The target was a bacterial DUF6378 domain-containing protein: MTNKRAECLDKAKECVCQSRESDHGSPEDSFKTIASLWTGYLDKTVTPTDVCMMMALLKVARVKTGHGKDDSFIDLAGYAACGMEVNRRADRLEQIQEIAEVSYE

The starting binder was a nanobody: ELQLVESGGGLVQAGGSLTVSCAASGDLSGINYWGWSRQAPGKERELVAEIILGRYIKYADTVKGRFTISRDNAKNTLYLQMNSLKPEDTAMYYCAAIQFHKFDVSNHWGQGTQVTVSG

A model of the two together, with the target as the first chain:
Amino acid sequence: MTNKRAECLDKAKECVCQSRESDHGSPEDSFKTIASLWTGYLDKTVTPTDVCMMMALLKVARVKTGHGKDDSFIDLAGYAACGMEVNRRADRLEQIQEIAEVSYE
Amino acid sequence: ELQLVESGGGLVQAGGSLTVSCAASGDLSGINYWGWSRQAPGKERELVAEIILGRYIKYADTVKGRFTISRDNAKNTLYLQMNSLKPEDTAMYYCAAIQFHKFDVSNHWGQGTQVTVSG
Repeated sequence: MTNKRAECLDKAKECVCQSRESDHGSPEDSFKTIASLWTGYLDKTVTPTDVCMMMALLKVARVKTGHGKDDSFIDLAGYAACGMEVNRRADRLEQIQEIAEVSYE
Repeated sequence: ELQLVESGGGLVQAGGSLTVSCAASGDLSGINYWGWSRQAPGKERELVAEIILGRYIKYADTVKGRFTISRDNAKNTLYLQMNSLKPEDTAMYYCAAIQFHKFDVSNHWGQGTQVTVSG
């Protein structure tokens, strides 16, 4: 019996949790790299979270056009997971900075 | 597995010209960045020229107007044409490529080709 919701989440987990051994980079380093390249191309700051969200929008567009339906949903879930991870680091740094500002008094 | 091999380096007099090449082989899919960087003895590696997303070309200020990056898709080869060479251009020149995958990138470098500018 195939539960399509569970299948999508299981496949997305498999895709985002696989490590690549070339260059010894982490997934977070990869999204930072893409953000840096996009920033240089657009001459406007693009964050790693922005990369994840823009890739998610691409998959929404793929679904709308009727191409690659299952893969598009799996990838959309994958980019959501990557986005949560890279965005959490930004929140942690902001939270630490806020605590430091309060301590000035 | 993407492989990059540089060639064409050598000794050249100041004011001269030289073209270095980077032959790419193996899995060429997903490449969205090509670049040249260089490293002189005792110095940090620095970017020289790059092609970003197949369309946007950038040069370091120190080489702008003298160096030209180009690519031959039929030969899968990246070039750096260097004119008006100066002793300060002496360095090991490295070809670089970045492959985009769904959820990460792979960075690739060649082993470098030596350019020495005398006089």

Residues are numbered sequentially along each chain, not by an antibody convention. The site was largely helical. From the binder's CDR1, Tyr33 rested on target Leu37, while Leu53 and Tyr56 of CDR2 covered target Trp38, Gly40 and Tyr41. In CDR3, Phe100 and Val105 lay along the target helix bearing Ser30, Thr33, Ile34 and Leu37, and Phe103 sat among target Cys15, Val16, Gly78, Tyr79 and Cys82. Binder Lys102 and Asp104 formed salt bridges with target Asp75 and Arg20, respectively.

All structures and binding effects here are model predictions, and experiments might show otherwise. Each round tested a replacement in the parent, the best design up to that point.

## Round 1: I98H

The I98H variant was predicted to be a weaker binder than the parent and was set aside. Ile98, in CDR3, had only grazed target Thr33 and Leu37, yet with histidine there the binder could not be placed reliably. A polar ring may have suited the surroundings of that leucine less well than an aliphatic side chain.

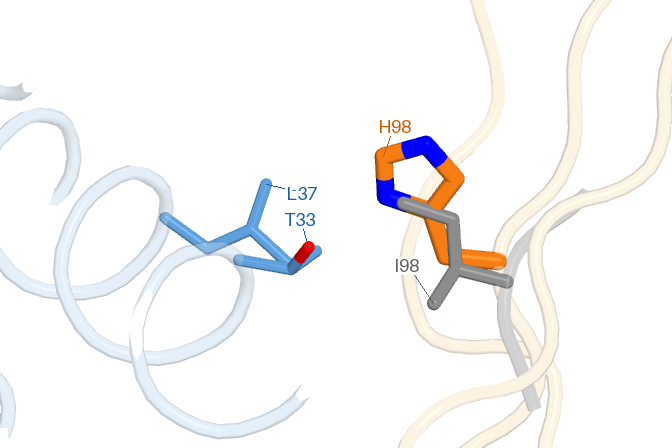
I98H is shown with the old side chain in gray, the new one in orange, and target Thr33 and Leu37 in blue. These views use one predicted model apiece and draw its polar contacts as dashes; the text counts only contacts that most of the models share.

## Round 2: I57K

Once I57K was in the sequence, predicted affinity was essentially unchanged, and the parent was retained. Neither isoleucine nor lysine at this CDR2 position kept steady contact with the target, which probably explains why the added charge mattered little. Binder Ile98 settled against target Thr33 without evident benefit.

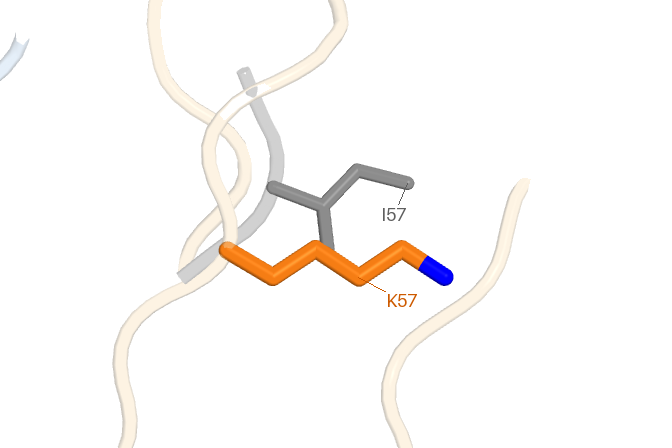
I57K is shown with no target residue near enough to be drawn.

## Round 3: H101W

Following H101W, the binder was expected to hold the target less tightly, so histidine stayed. In the parent, this CDR3 residue lay against target Arg20; the variant had no dependable modelled arrangement. The larger indole may have been difficult to accommodate beside the arginine.

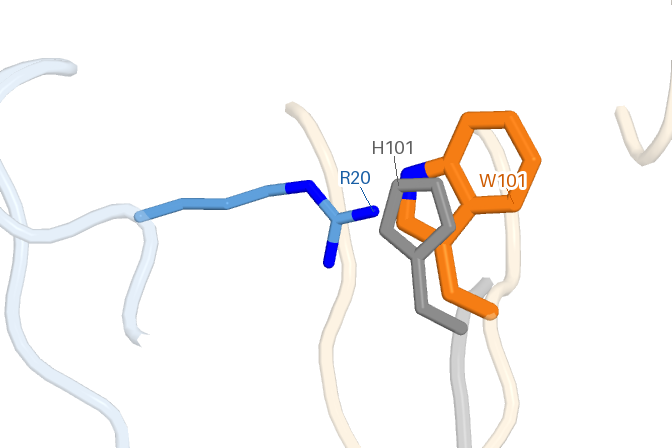
H101W is shown beside target Arg20.

## Round 4: V105A

The V105A variant seemed, in the prediction, to bind less strongly than the parent and was dropped. Val105 of CDR3 had packed against target Ser30, Thr33 and Ile34, with its backbone hydrogen-bonded to the serine. Alanine offers the same backbone but less nonpolar surface, so lost packing was a plausible cause, although the variant's position was too uncertain to confirm this.

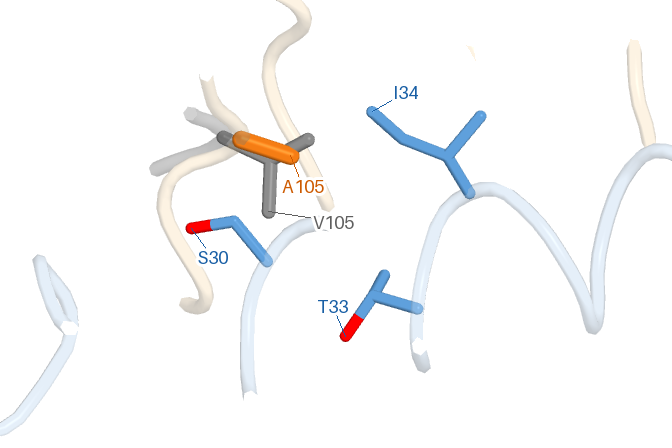
V105A is shown with target Ser30, Thr33 and Ile34.

## Round 5: R55M

In terms of computed binding, R55M made the binder inferior to the parent, which was kept. Arg55 in CDR2 had merely brushed target Tyr41, and the methionine variant gave no trustworthy complex. The replacement removed a positive charge, but so marginal a contact did not explain the decline.

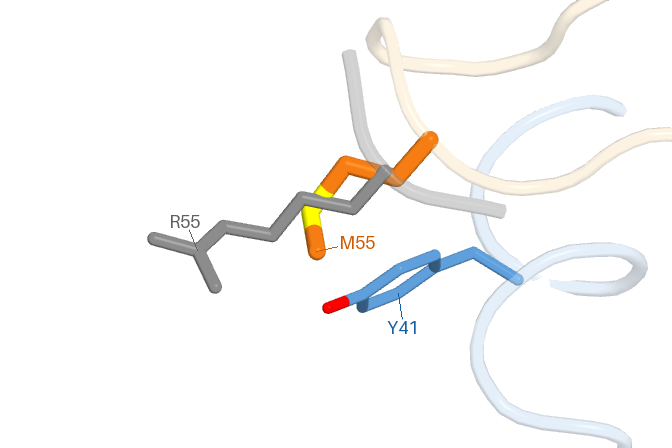
R55M is shown near target Tyr41.

## Round 6: N107E

The N107E variant was modelled as a weaker binder than the parent and went no further. Asn107 of CDR3 had no persistent contact with the target, and glutamate left the binding geometry unresolved. The contacts offered no explanation, though the new negative charge might have disturbed the loop or its approach to the target.

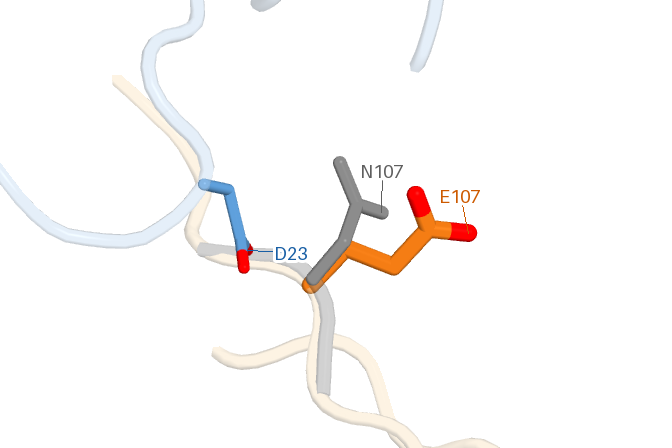
The N107E variant is overlaid on the parent's pose, with target Asp23 drawn.

## Round 7: F103W

With F103W in the sequence, predicted affinity was lower, and phenylalanine was retained. This CDR3 ring had nestled between target Cys15 and Val16 on one helix and Gly78, Tyr79 and Cys82 on another. No convincing placement emerged with tryptophan, suggesting that the recess could not readily take a larger aromatic group.

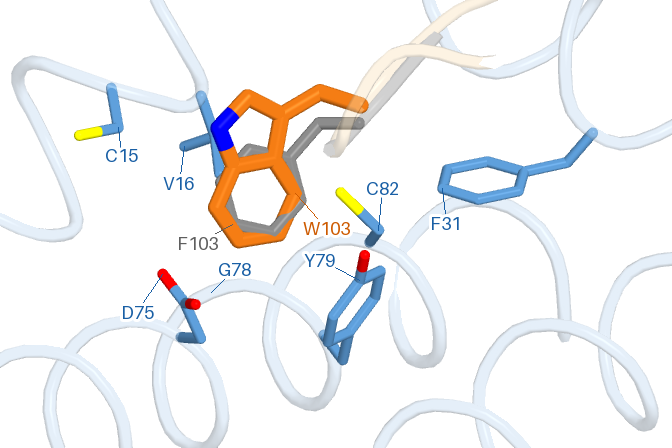
F103W is shown among target Cys15, Val16, Phe31, Asp75, Gly78, Tyr79 and Cys82.

## Round 8: Y33N

After Y33N, the binder was predicted to bind less tightly, leaving the parent in place. Tyr33 of CDR1 had leaned on target Leu37, whereas the asparagine variant could not be positioned with confidence. An amide, which needs hydrogen-bonding partners, may have been a poor neighbor for the leucine.

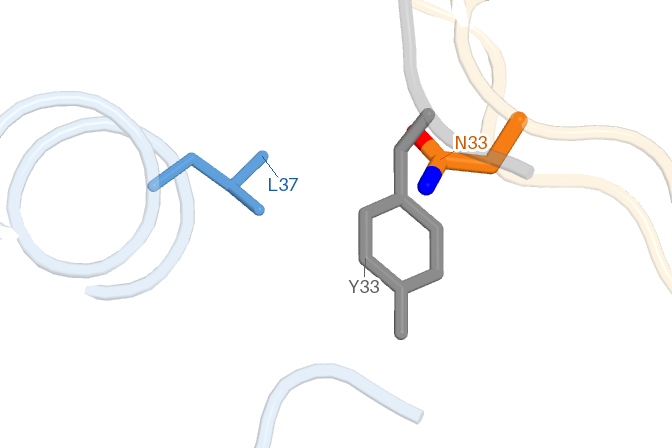
Y33N is shown next to target Leu37.

## Round 9: H101P

The H101P variant appeared to bind less strongly than the parent in the model and was discarded. The contact between binder His101 and target Arg20 gave way to an ill-defined complex. Proline restricts the backbone and may have reshaped CDR3. Together with H101W, this suggested that histidine fitted this parent's loop better than a bulkier or more rigid residue.

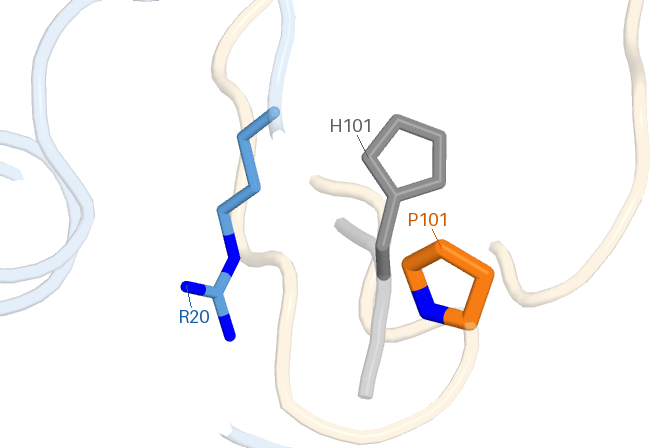
H101P is shown with target Arg20.

## Round 10: D104W

For predicted binding, D104W made the binder superior to the parent, and the variant became the new parent. Asp104 in CDR3 had formed a salt bridge with target Arg20; tryptophan instead packed against target Cys15, Val16 and Pro27. Binder His101 also lost its contact with the arginine. Covering nonpolar surface with a broad ring probably outweighed these losses, since an ion pair exposed to water often contributes little.

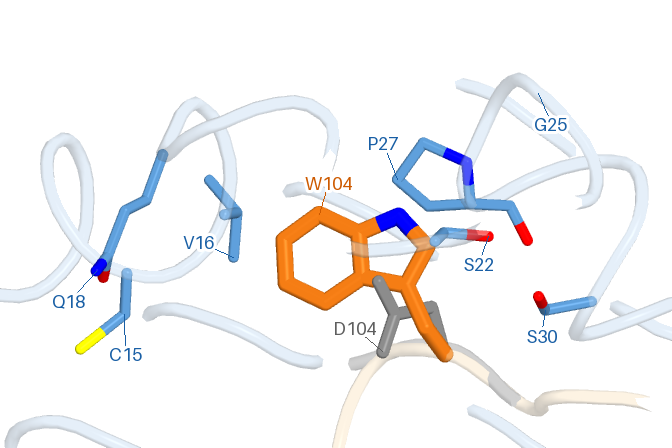
D104W is shown with target Cys15, Val16, Gln18, Ser22, Gly25, Pro27 and Ser30.

## Round 11: Y56K

The Y56K variant was predicted to be a stronger binder than the parent and was carried forward. Tyr56 of CDR2 had rested on target Gly40 and Tyr41. Lysine still lay against target Tyr41, but also hydrogen-bonded to its backbone and formed a salt bridge with target Asp43.

Nearby, binder Lys58 gained its own salt bridge to that aspartate and a hydrogen bond to the backbone of target Gly40. Binder Ile98 closed onto target Thr33, while binder Leu53 left target Trp38. Lysine probably suited this edge of the site because its hydrocarbon stem preserved packing while its charged tip reached polar partners.

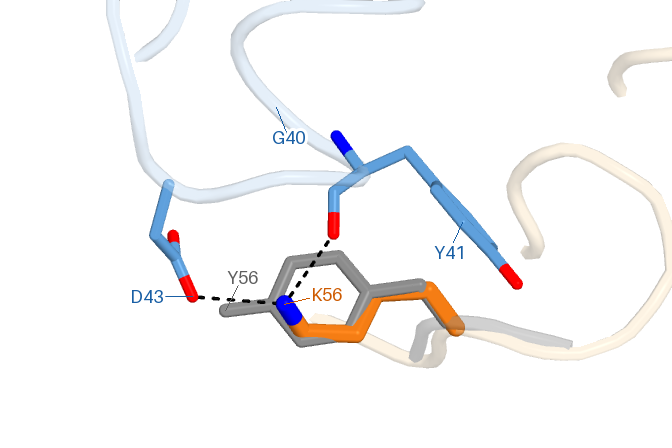
Y56K is shown beside target Gly40, Tyr41 and Asp43.

## Round 12: V105H

Once V105H was introduced, computed affinity fell, so valine remained. Histidine kept the backbone hydrogen bond to target Ser30 and added another bond to that serine, but its packing shifted from target Ile34 toward Asp29. Elsewhere in CDR3, Phe100 gained contact with target Thr33, and Phe103 with target Pro27 and Phe31. However, binder Ile98 parted from target Leu37, and the backbone of binder Lys102 lost its hydrogen bond to target Tyr79. As with alanine, the result suggested that valine's compact nonpolar fit was hard to replace.

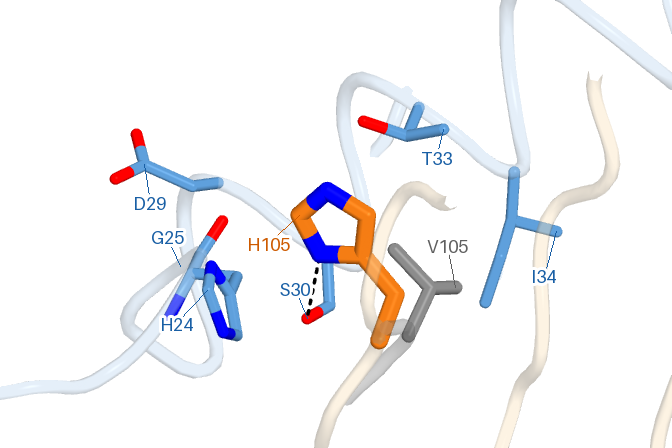
V105H is shown with target His24, Gly25, Asp29, Ser30, Thr33 and Ile34.

## Round 13: Y33S

Following Y33S, the binder was expected to bind more tightly, and this variant became the parent. Serine in CDR1 touched target Leu37, as tyrosine had. Binder Trp104 gained packing against target Arg20, while binder Lys56 lost its hydrogen bond to the backbone of target Tyr41 and binder Val105 moved off target Thr33.

A very small side chain may have let the interface settle differently. Asparagine had fared worse than tyrosine here, but it is larger than serine and was tested in another parent, so the comparison gave no simple size rule.

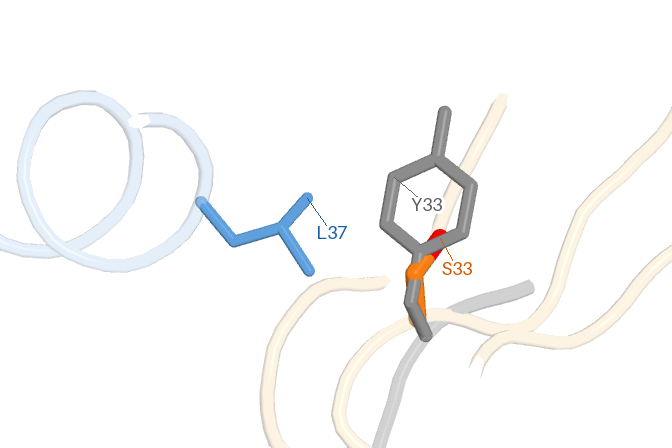
Y33S is shown beside target Leu37.

## Round 14: F103Q

The F103Q variant seemed by prediction to bind less strongly than the parent and was not kept. Binder Phe103 had contacted target Cys15, Val16, Asp75, Gly78 and Tyr79. Glutamine lay against target Val16, Phe31, Tyr79 and Cys82 and hydrogen-bonded to the backbone of target Asp75, while binder Trp104 bonded to the backbone of target Cys15. These polar gains apparently did not repay the loss of a phenyl ring from a largely nonpolar recess.

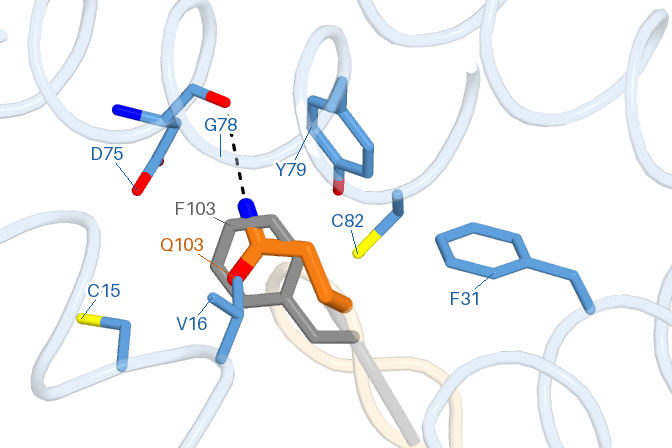
F103Q is shown among target Cys15, Val16, Phe31, Asp75, Gly78, Tyr79 and Cys82.

## Round 15: R55S

In terms of modelled binding, R55S left the binder on par with the parent, which was retained. Serine, like arginine, made only glancing contact with target Tyr41. In this parent, neither length nor positive charge seemed necessary at this CDR2 position, so charge loss alone was a doubtful explanation for the earlier R55M result.

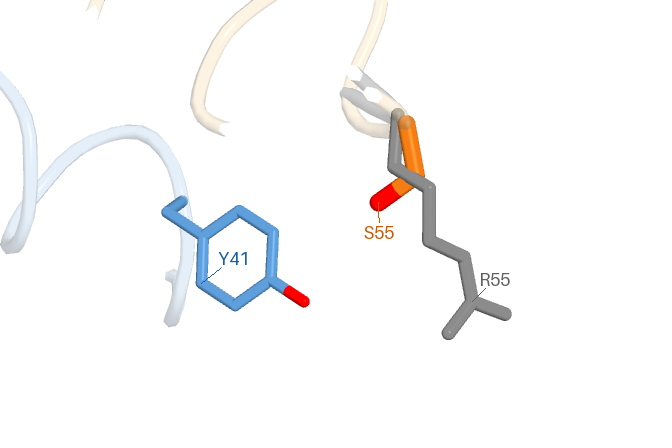
R55S is shown near target Tyr41.

## Round 16: L53M

The L53M variant was little different from the parent in predicted binding, and leucine stayed. Both side chains reached from CDR2 to the surface of target Tyr41. Being nonpolar and similar in volume, they presumably served the same role.

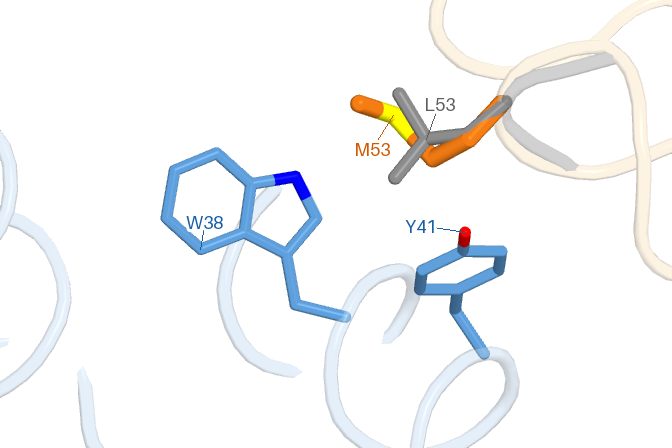
L53M is shown with target Trp38 and Tyr41.

## Round 17: R55K

With R55K in place, expected affinity was about the same, and the parent stood. Lysine preserved both the charge and the faint contact with target Tyr41, consistent with a peripheral position. Binder Trp104 lost its packing against target Arg20 at no apparent cost.

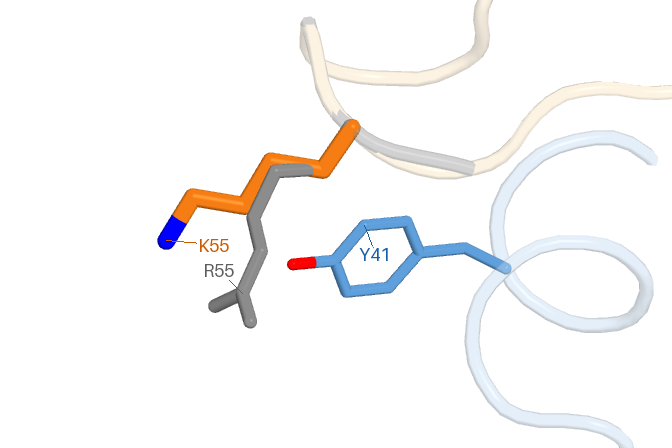
R55K is shown next to target Tyr41.

## Round 18: F103H

Following F103H, the binder was predicted to bind far less tightly, and the replacement was rejected. Phenylalanine had linked CDR3 to the target helices bearing Val16 and Tyr79; with histidine, no reliable complex emerged. Histidine is aromatic but smaller and more polar. Alongside the tryptophan and glutamine results, this implied that the recess selected for both size and hydrophobicity.

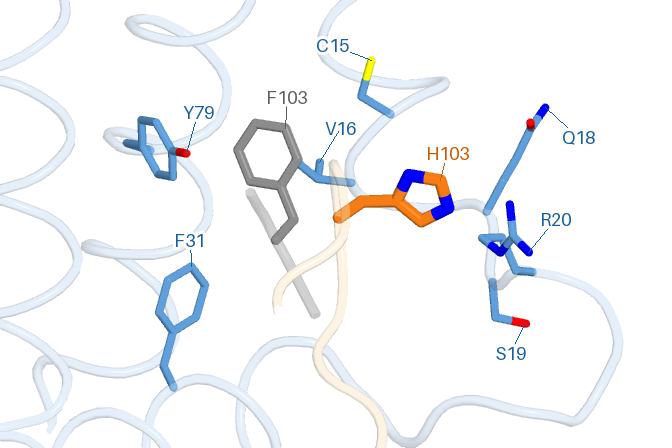
The F103H variant is overlaid on the parent's pose, with target Cys15, Val16, Gln18, Ser19, Arg20, Phe31 and Tyr79 drawn.

## The resulting design

The best design overall was Y33S+Y56K+D104W, which ranked far above the start in predicted binding and had a confidently modelled interface.

Its sequence was: ELQLVESGGGLVQAGGSLTVSCAASGDLSGINSWGWSRQAPGKERELVAEIILGRKIKYADTVKGRFTISRDNAKNTLYLQMNSLKPEDTAMYYCAAIQFHKFWVSNHWGQGTQVTVSG

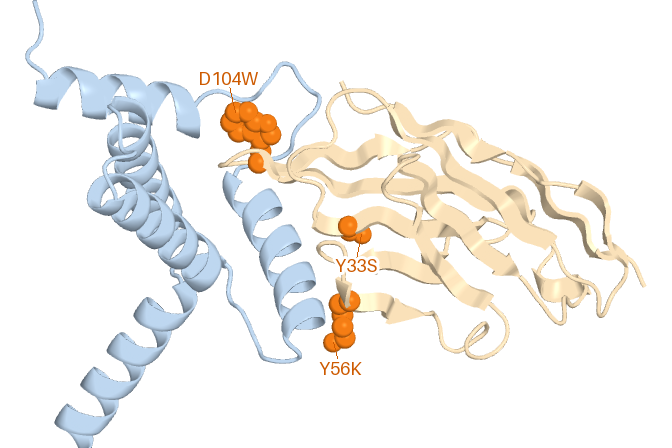
The whole final complex is shown with the target in pale blue, the binder in pale orange, and side chains that differ from the start as orange spheres.

The predictions favored a largely hydrophobic CDR3 at the heart of the interface. Binder Phe103 filled the recess around target Val16, Gly78 and Tyr79, and compact Val105 fitted against target Ser30 and Ile34. Between them, tryptophan was preferred to aspartate at binder position 104, although its partners shifted, ending as target Arg20 and His24. Binder Ile98 covered target Thr33 and Leu37. Binder Phe100 lay among target Phe31, Ile34, Trp38, Val51 and Met55, and binder Lys102 paired with target Asp75, but neither was varied, so their importance was inferred from contacts alone.

Around this core, the predictions favored a small serine at binder position 33 beside target Leu37, and a lysine at binder position 56 within reach of target Asp43. Leucine and methionine served about equally at binder position 53 against target Tyr41. Binder Asn32 hydrogen-bonded to target Trp38 and binder Ile52 spanned target Leu37, Gly40 and Tyr41, both untested. Binder positions 55 and 57 allowed some variation.

The predictions disfavored a larger or more polar residue at binder position 103, histidine above all, and alanine or histidine at 105. In the starting design, they also disfavored Y33N, R55M, I98H, H101W, H101P and N107E. Overall, they favored well-fitted nonpolar side chains in the core, even over alternatives offering new hydrogen bonds, with positive charge placed where it could reach the target's aspartates.